The binder covered a surface of the sugar 3,4-ketoisomerase QdtA cupin domain-containing protein made mostly of β-strands, with exposed hydrophobic side chains and a short helix to one side. Every statement about binding here was inferred from predicted structures, and nothing was measured.

Target sequence: MLKIKSKISDKLLHIVYSSEEFTQERTELVGPDSFIQCAYLKLEKGKTFKPHRHIWKSPSYNKVIAQESWVVINGSVKALFFDTDGTFLESHILNAGDASFTLEGGHTYEILEDDTLVYEYKTGPYEGQERDKEFF

Starting antibody Fv: VH: EVQLVQSGAEVKKPGSSVKVSCKASGGINRYYFVSWVRQAPGQGLEWMGVIWLLKGKTNYAQKFQGRVTITADESTSTAYMELSSLRSEDTAVYYCARGTDRDPSRLSWGQGTLVTVSS VL: NFMLTQPHSVSESPGKTVTISCTRSSGNNGVLLVQWYQQRPGSAPTTVIYENSKRPSGVPDRFSGSIDSSSNSASLTISGLKTEDEADYYCQSMVFSKLITVFGGGTKLTVL

Computed backbone of the complex, before any changes:
Amino acid sequence: MLKIKSKISDKLLHIVYSSEEFTQERTELVGPDSFIQCAYLKLEKGKTFKPHRHIWKSPSYNKVIAQESWVVINGSVKALFFDTDGTFLESHILNAGDASFTLEGGHTYEILEDDTLVYEYKTGPYEGQERDKEFF
Amino acid sequence: EVQLVQSGAEVKKPGSSVKVSCKASGGINRYYFVSWVRQAPGQGLEWMGVIWLLKGKTNYAQKFQGRVTITADESTSTAYMELSSLRSEDTAVYYCARGTDRDPSRLSWGQGTLVTVSS
Amino acid sequence: NFMLTQPHSVSESPGKTVTISCTRSSGNNGVLLVQWYQQRPGSAPTTVIYENSKRPSGVPDRFSGSIDSSSNSASLTISGLKTEDEADYYCQSMVFSKLITVFGGGTKLTVL
Repeated sequence: MLKIKSKISDKLLHIVYSSEEFTQERTELVGPDSFIQCAYLKLEKGKTFKPHRHIWKSPSYNKVIAQESWVVINGSVKALFFDTDGTFLESHILNAGDASFTLEGGHTYEILEDDTLVYEYKTGPYEGQERDKEFF
Repeated sequence: EVQLVQSGAEVKKPGSSVKVSCKASGGINRYYFVSWVRQAPGQGLEWMGVIWLLKGKTNYAQKFQGRVTITADESTSTAYMELSSLRSEDTAVYYCARGTDRDPSRLSWGQGTLVTVSS
Repeated sequence: NFMLTQPHSVSESPGKTVTISCTRSSGNNGVLLVQWYQQRPGSAPTTVIYENSKRPSGVPDRFSGSIDSSSNSASLTISGLKTEDEADYYCQSMVFSKLITVFGGGTKLTVL
């Protein structure tokens, strides 16, 4: 697991996981206070779970920010990570099964192969690009 | 820390081939990519090509296309560069340089291998 | 593909500061990320800066790197120059989507 902190605020900004790093049945990939939540599960044949449903919550927030994850399904991506002021921090190659998380700060990607397939997860609701991000 | 140890100096005749080896002390794994770079006497660094082990992909600088072959053998922890149809202007020190998916911009260098091409 | 242009030589006195430039040729080349290598005669290159401004362990903090995205350029700055800094310096950048690496032509630093 790679954790990338702001040079300005010392806050955790970005996280990178390689799927080969996981040895536990369940690994929480982000802290419980992040708007985006994700866990990695290593499951064995025959494992099952009691049926359940999630309940409505009524949280209160002064502000929200879109948080984003890329989960690479196939191919490879070079991810580039930036601080909140646009200063470059780190770059890493994500291969099939790897994931990145951006909690705050900037990012961009360079696609390294044709037919690269990625699930992009974001916190919602989505109100269009203009209300979601800014370029720098 | 990974050390890259290259094969010894070679003297070759024009028209022949040379194969330089590069052994990684900590092993070569699929997340490595290995570049080869040469330096003729008094000249700068010249990139020759790369192998990306995870994907088995190579790319060669156009100047060397058709003459260079870069391979790796994980079982022996060794990468190779073979240059064919040698000319006197191929006299140079040949370096291997390794990067990883975790540190794609940070190369570790071998000690260099002098190849002298003379009649 | 792109080119990286460096001055052929620079010189400065011990204790002073020198800056070596590295300019990427124009075109759509993505985010500029530059590595800097020091090479003493008869030796392999060693990394002094990677990813624009990062110093490997063991490299003195008088070595610093910076980037100017608007001029598409990078700089290696060496303060408090010592005679041991006399070497050739190369900048380097990559485009991973194409599996290519580009080196600058090299700069000979003379410490007078």

HC and LC mark the binder's heavy and light chains, each numbered sequentially rather than by an antibody scheme. In the starting model, which was the initial baseline, CDR-H3 lay along the target strand carrying Ser91 and Ile93. CDR-H1 met target Glu20, CDR-H2 reached Ser76 and Glu113, and the LC loops covered a hydrophobic patch around Leu80, Phe82 and Phe88.

The first variant combined LC K54N with LC S97K and was predicted to diminish binding. In the baseline, LC Lys54 in CDR-L2 hydrogen-bonded to the backbone of target Leu89, while LC Ser97 in CDR-L3 hydrogen-bonded to target Glu110 and rested against Leu112. The variant could not be placed reliably on the target, and this pair alone could not show which change mattered.

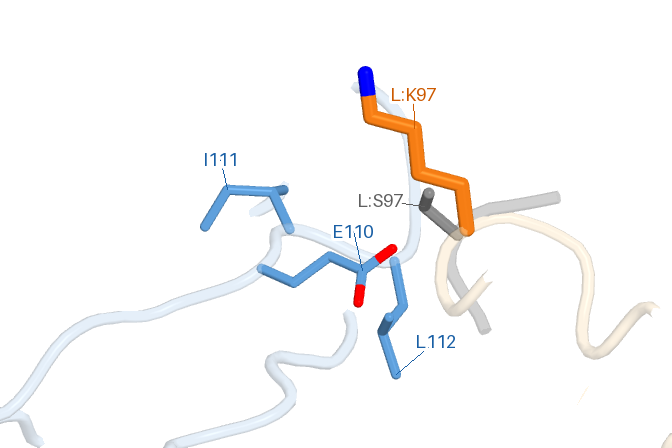
LC S97K overlaid on the baseline pose, with the old side chain gray, the new one orange, and target Glu110, Ile111 and Leu112 blue. In every panel, a dashed line is a polar contact in that particular model; the description keeps to bonds found in a majority of the models.

LC E51R with LC S97T was computed to be unfavorable. LC Glu51 in CDR-L2 had lain against target Phe88 and hydrogen-bonded to Ser91. Arginine reversed its charge, while threonine added a methyl group at a position close to target Glu110. Either could have disturbed the fit, but the new contacts were uncertain.

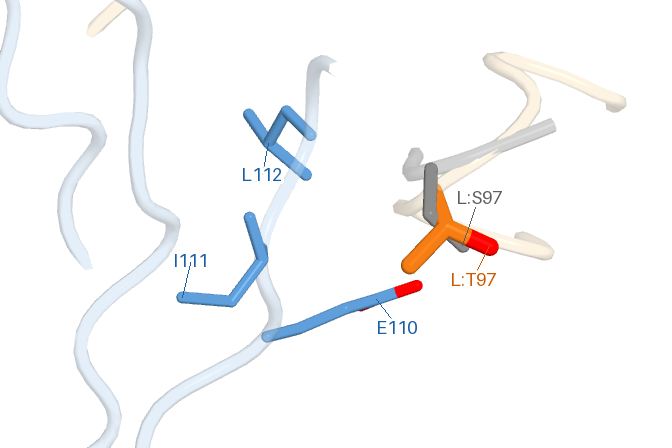
LC S97T overlaid on the baseline pose, beside target Glu110, Ile111 and Leu112.

Pairing HC R102D with LC L33Y diminished predicted binding. HC Arg102 in CDR-H3 had formed a salt bridge with target Glu21, touched Leu2 and made a backbone hydrogen bond with His92. LC Leu33 in CDR-L1 had leaned on target Phe88. Repulsion between aspartate and Glu21, or crowding by tyrosine, seemed plausible, though no dependable pose emerged to check.

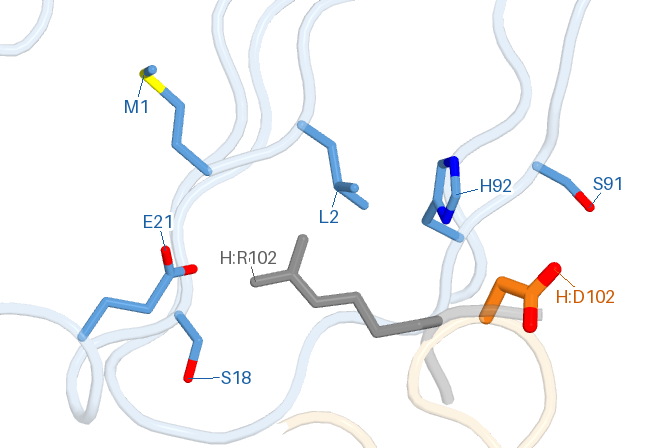
HC R102D with target residues including Leu2, Glu21 and His92.

HC D101T plus LC N28S was also computed to be unfavorable. HC Asp101 in CDR-H3 had paired backbone to backbone with target Ile93 and hydrogen-bonded to Asn95, whereas LC Asn28 in CDR-L1 had no lasting target contact. A β-branched threonine may have altered that pairing, but the variant's placement was unresolved.

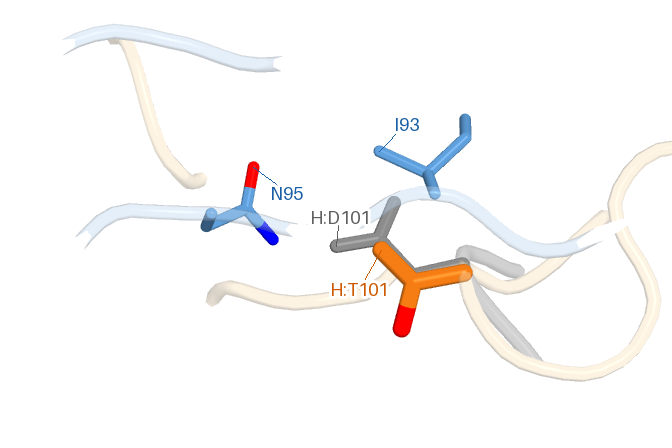
HC D101T beside target Ile93 and Asn95.

On its own, LC K54N was predicted to diminish binding. No clear pose resulted, but asparagine was probably too short to reach the target Leu89 backbone as lysine had, and it lacked the positive charge. This change could therefore have accounted for the first variant's result without any harm from LC S97K.

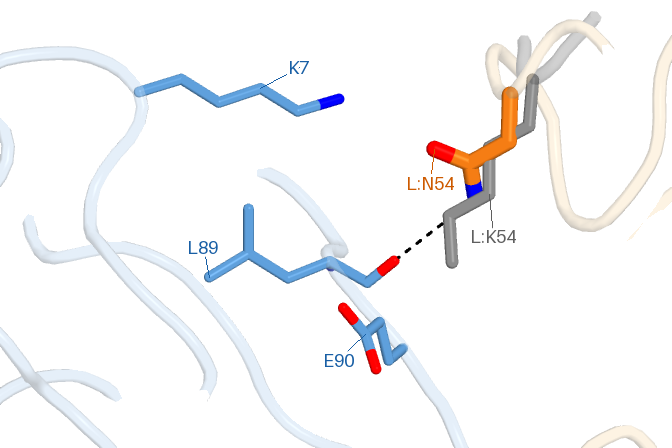
LC K54N near target Lys7, Leu89 and Glu90.

The single change LC E51S was computed to be unfavorable. Serine can hydrogen-bond, but it likely lacked the length to reach target Ser91 while covering Phe88. That inference rested on the old contacts, since the new complex was poorly defined.

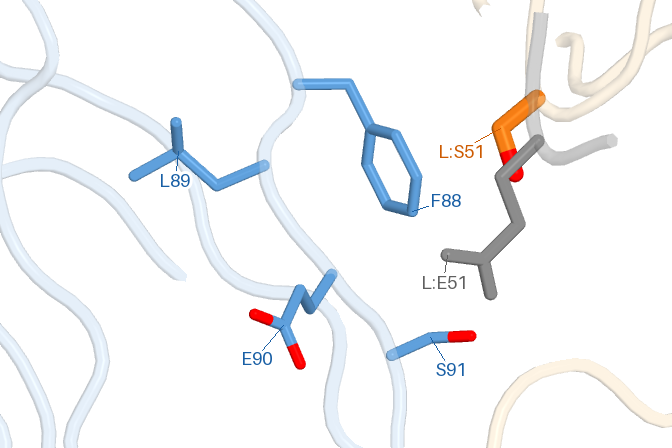
LC E51S alongside target Phe88 through Ser91.

Predicted binding diminished with HC R102L and LC L33E. Leucine could not keep the salt bridge to target Glu21, and glutamate put a charge where a hydrophobic side chain had met target Phe88. The variant had no trustworthy pose, and the two effects could not be separated.

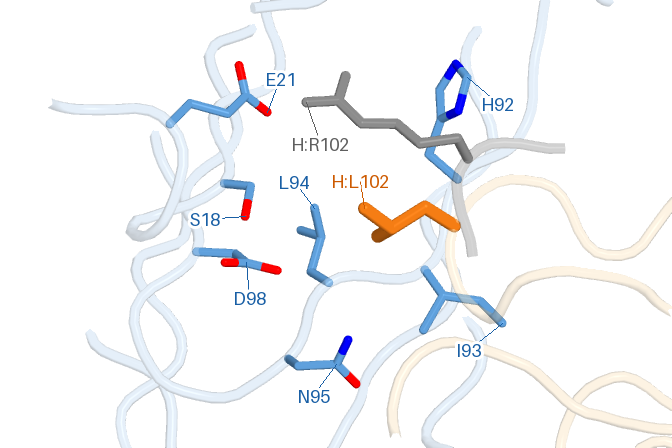
HC R102L overlaid on the baseline pose, with target residues including Ser18, Glu21 and His92.

HC D101M together with LC V95K was computed to be unfavorable. Methionine removed the short polar side chain beside target Asn95, and lysine replaced a CDR-L3 valine that had only grazed target Glu110. Any attraction between that lysine and Glu110 remained speculative, because the binding geometry was uncertain.

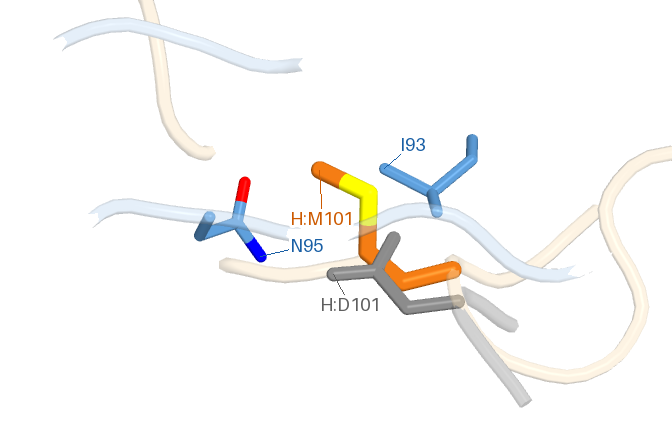
HC D101M next to target Ile93 and Asn95.

HC Y31R combined with LC S97K was predicted to boost binding, and both entered the baseline. HC Tyr31 in CDR-H1 had touched and hydrogen-bonded to target Glu20. Arginine instead formed salt bridges with target Glu20 and Asp98 and a hydrogen bond with Ser19. LC Lys97 gave up serine's bonds to target Glu110 and merely brushed Ile111 and Leu112.

Elsewhere, HC Trp52, Lys55 and Pro104 gained contacts with target Glu113, the Gly75 backbone and His92, respectively. HC Arg30 lost its salt bridge to target Glu20, and LC Phe96 lost its packing against target Lys78 and Ile93. A long cation bridging the acidic patch was the likeliest source of the gain, though neither change was tested alone.

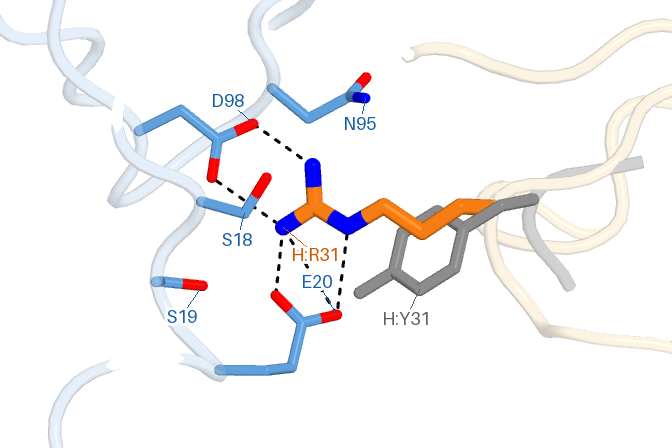
HC Y31R with target residues including Ser19, Glu20 and Asp98.

Against this baseline, HC L54P with HC D101E was computed to be strongly unfavorable. HC Leu54 in CDR-H2 and HC Asp101 had both contacted target Asn95. Proline could have distorted its loop, and glutamate's extra methylene could have strained the fit along target Ile93 despite preserving the charge. The model was too uncertain to distinguish these.

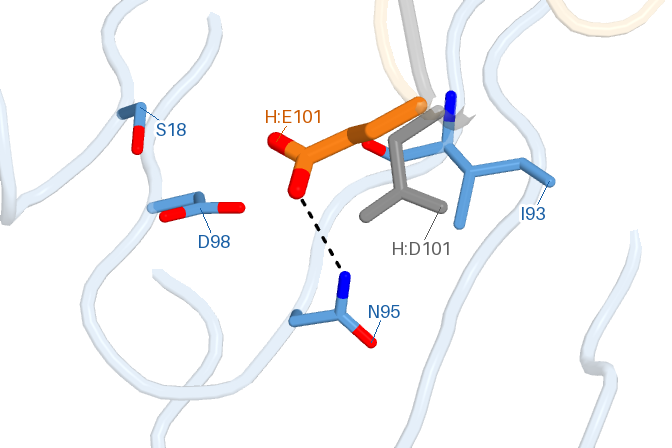
HC D101E among target Ser18, Ile93, Asn95 and Asp98.

LC K54N with LC K97A was predicted to diminish binding sharply. LC Lys97 had made only glancing contact, so suspicion fell on losing the bond from LC Lys54 to target Leu89, consistent with the earlier single change. No reliable pose was obtained, and alanine might also have contributed.

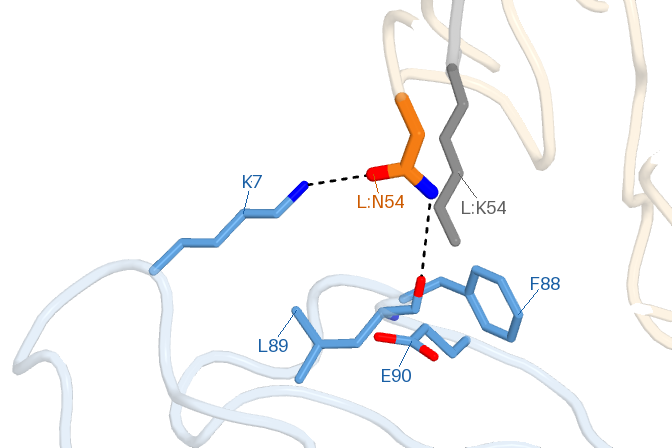
LC K54N with target Lys7, Phe88, Leu89 and Glu90.

Combining HC R102Y with LC K54N gave an unfavorable computed result. Arginine had been hydrogen-bonding to target Ser18 as well as pairing with Glu21, and tyrosine could not supply its charge. However, the complex was unresolved and LC K54N was already a predicted liability, so this said little about tyrosine itself.

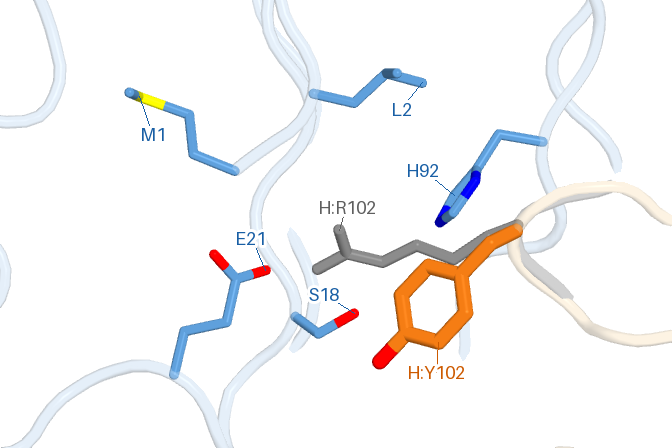
HC R102Y near target residues including Leu2, Ser18, Glu21 and His92.

HC D103N was computed to be favorable and was carried forward. The aspartate in CDR-H3 had made no persistent contact, whereas asparagine formed a backbone-to-backbone hydrogen bond with target Ser91. Removing a negative charge near target Glu90 probably let the loop settle against the strand.

Next door, HC Arg102 switched its salt bridge from target Glu21 to Glu90 and traded its hydrogen bond with His92 for packing. The predicted gain came even though HC Asp101 now sat near the like-charged target Asp98 and HC Trp52 lost contact with target Glu113.

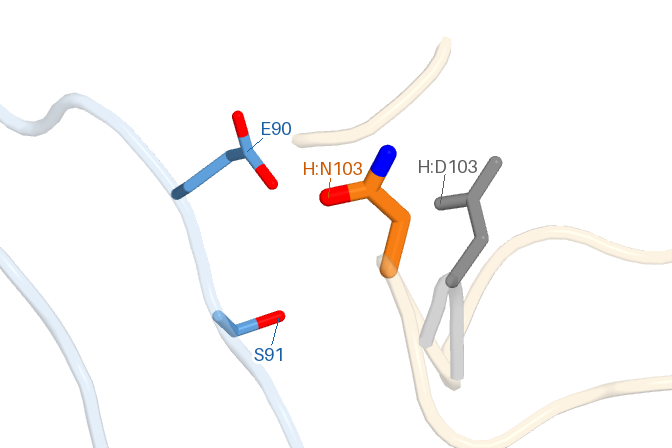
HC D103N beside target Glu90 and Ser91.

HC I28N was predicted to diminish binding greatly. This CDR-H1 isoleucine had no consistent target contact and the variant had no settled pose, so contacts did not explain the result. A hydrophobic side chain here may have supported the loop's shape.

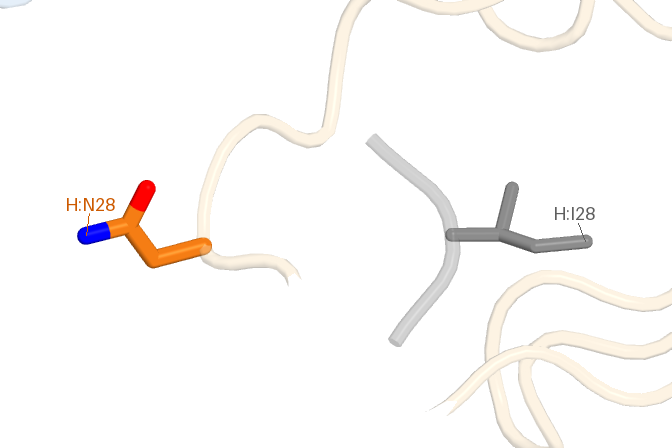
HC I28N overlaid on the baseline pose, with no target residue close enough to draw.

For HC W52F, the computed effect was strongly unfavorable. The CDR-H2 tryptophan had pressed against target Ser76, while phenylalanine only skimmed Ile93. HC Lys55 also lost its hydrogen bond to target Ser76, and HC Arg102 its salt bridge to Glu90. Gains elsewhere, including LC Leu33 against target Leu80 and LC Phe96 against target Glu110, did not compensate. The larger indole apparently helped position the surrounding interface.

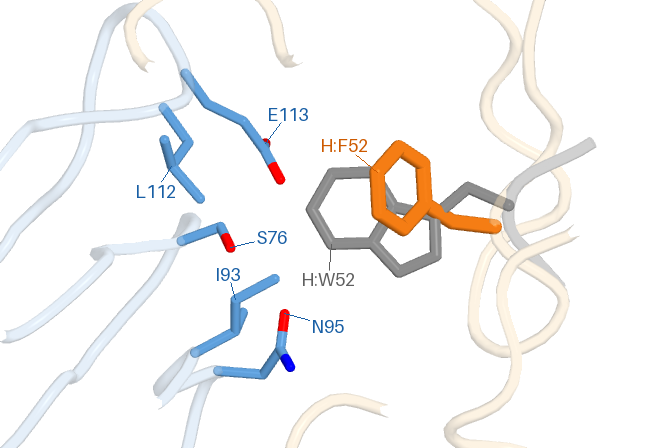
HC W52F with target Ser76, Ile93, Asn95, Leu112 and Glu113.

LC V31I left predicted binding essentially unchanged, so the baseline kept valine. Both side chains at this CDR-L1 position rested on target Leu80, suggesting that the extra carbon fitted but added little.

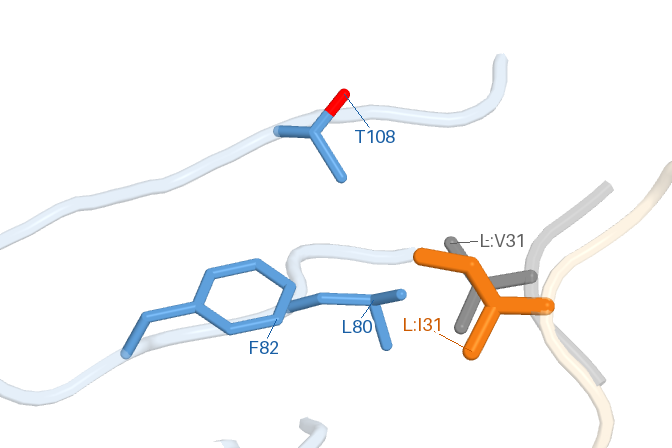
LC V31I near target Leu80, Phe82 and Thr108.

HC N29F together with LC V31I was predicted to boost binding, and both were kept. LC Ile31 again met target Leu80, and neither asparagine nor phenylalanine at HC position 29 held a steady target contact. Since LC V31I alone had been neutral, the gain pointed to HC N29F, by itself or in combination. The contacts did not explain it, although phenylalanine might have steadied CDR-H1.

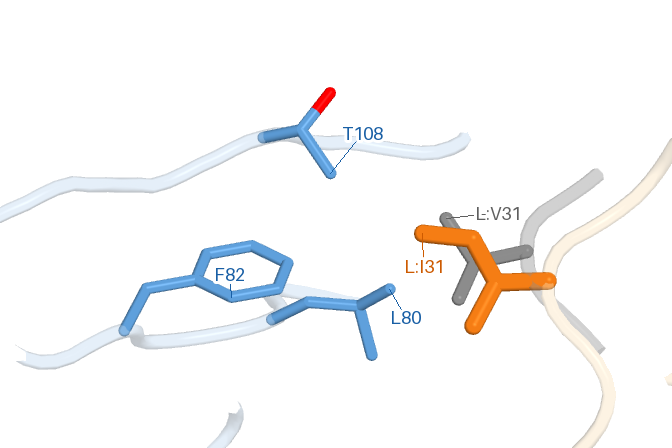
LC V31I in the paired variant, with target Leu80, Phe82 and Thr108.

That variant was the best overall, carrying HC N29F, Y31R and D103N with LC V31I and S97K. It was computed to be far more favorable than the start, with moderate confidence in the modelled interface.

Final Fv: VH: EVQLVQSGAEVKKPGSSVKVSCKASGGIFRRYFVSWVRQAPGQGLEWMGVIWLLKGKTNYAQKFQGRVTITADESTSTAYMELSSLRSEDTAVYYCARGTDRNPSRLSWGQGTLVTVSS VL: NFMLTQPHSVSESPGKTVTISCTRSSGNNGILLVQWYQQRPGSAPTTVIYENSKRPSGVPDRFSGSIDSSSNSASLTISGLKTEDEADYYCQSMVFKKLITVFGGGTKLTVL

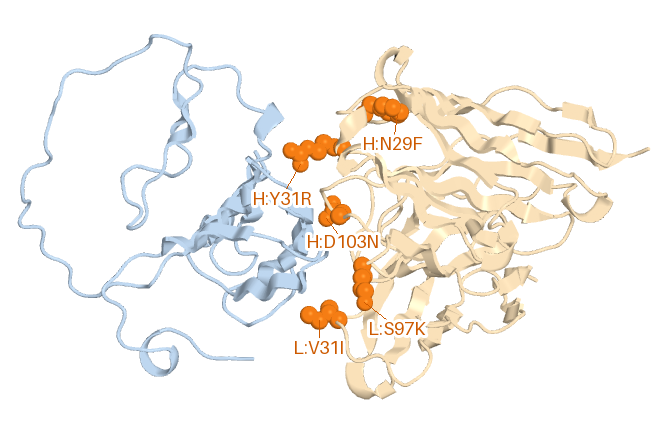
The whole final complex, with the target pale blue, the binder pale orange and side chains that differ from the start as orange spheres.

Overall, the predictions favored long, positively charged side chains facing the target's acidic residues. In the final model, HC Arg30 and Arg31 met target Glu20, with Arg31 also reaching Asp98. HC Lys55 and Lys57 paired with target Glu113, and HC Arg102 and LC Lys54 with target Glu90. At the center, the models favored backbone pairing with target Ile93 and Ser91, through a short aspartate at HC 101 and a neutral asparagine at HC 103. Around it, they preferred tryptophan at HC 52 against target Ser76, glutamate at LC 51 reaching target Ser91, and aliphatic residues at LC 31 and 33 over target Leu80 and Phe88. Hydrophobic residues at HC 28 and 29 were favored despite making no steady contact.

The clearest changes to avoid, by these predictions, were shortening LC Lys54 or Glu51, shrinking HC Trp52 and making HC Ile28 polar. Replacements of HC Leu54, Asp101 or Arg102, or of LC Leu33, also appeared only in unfavorable variants, but always alongside another change, so those warnings were less certain.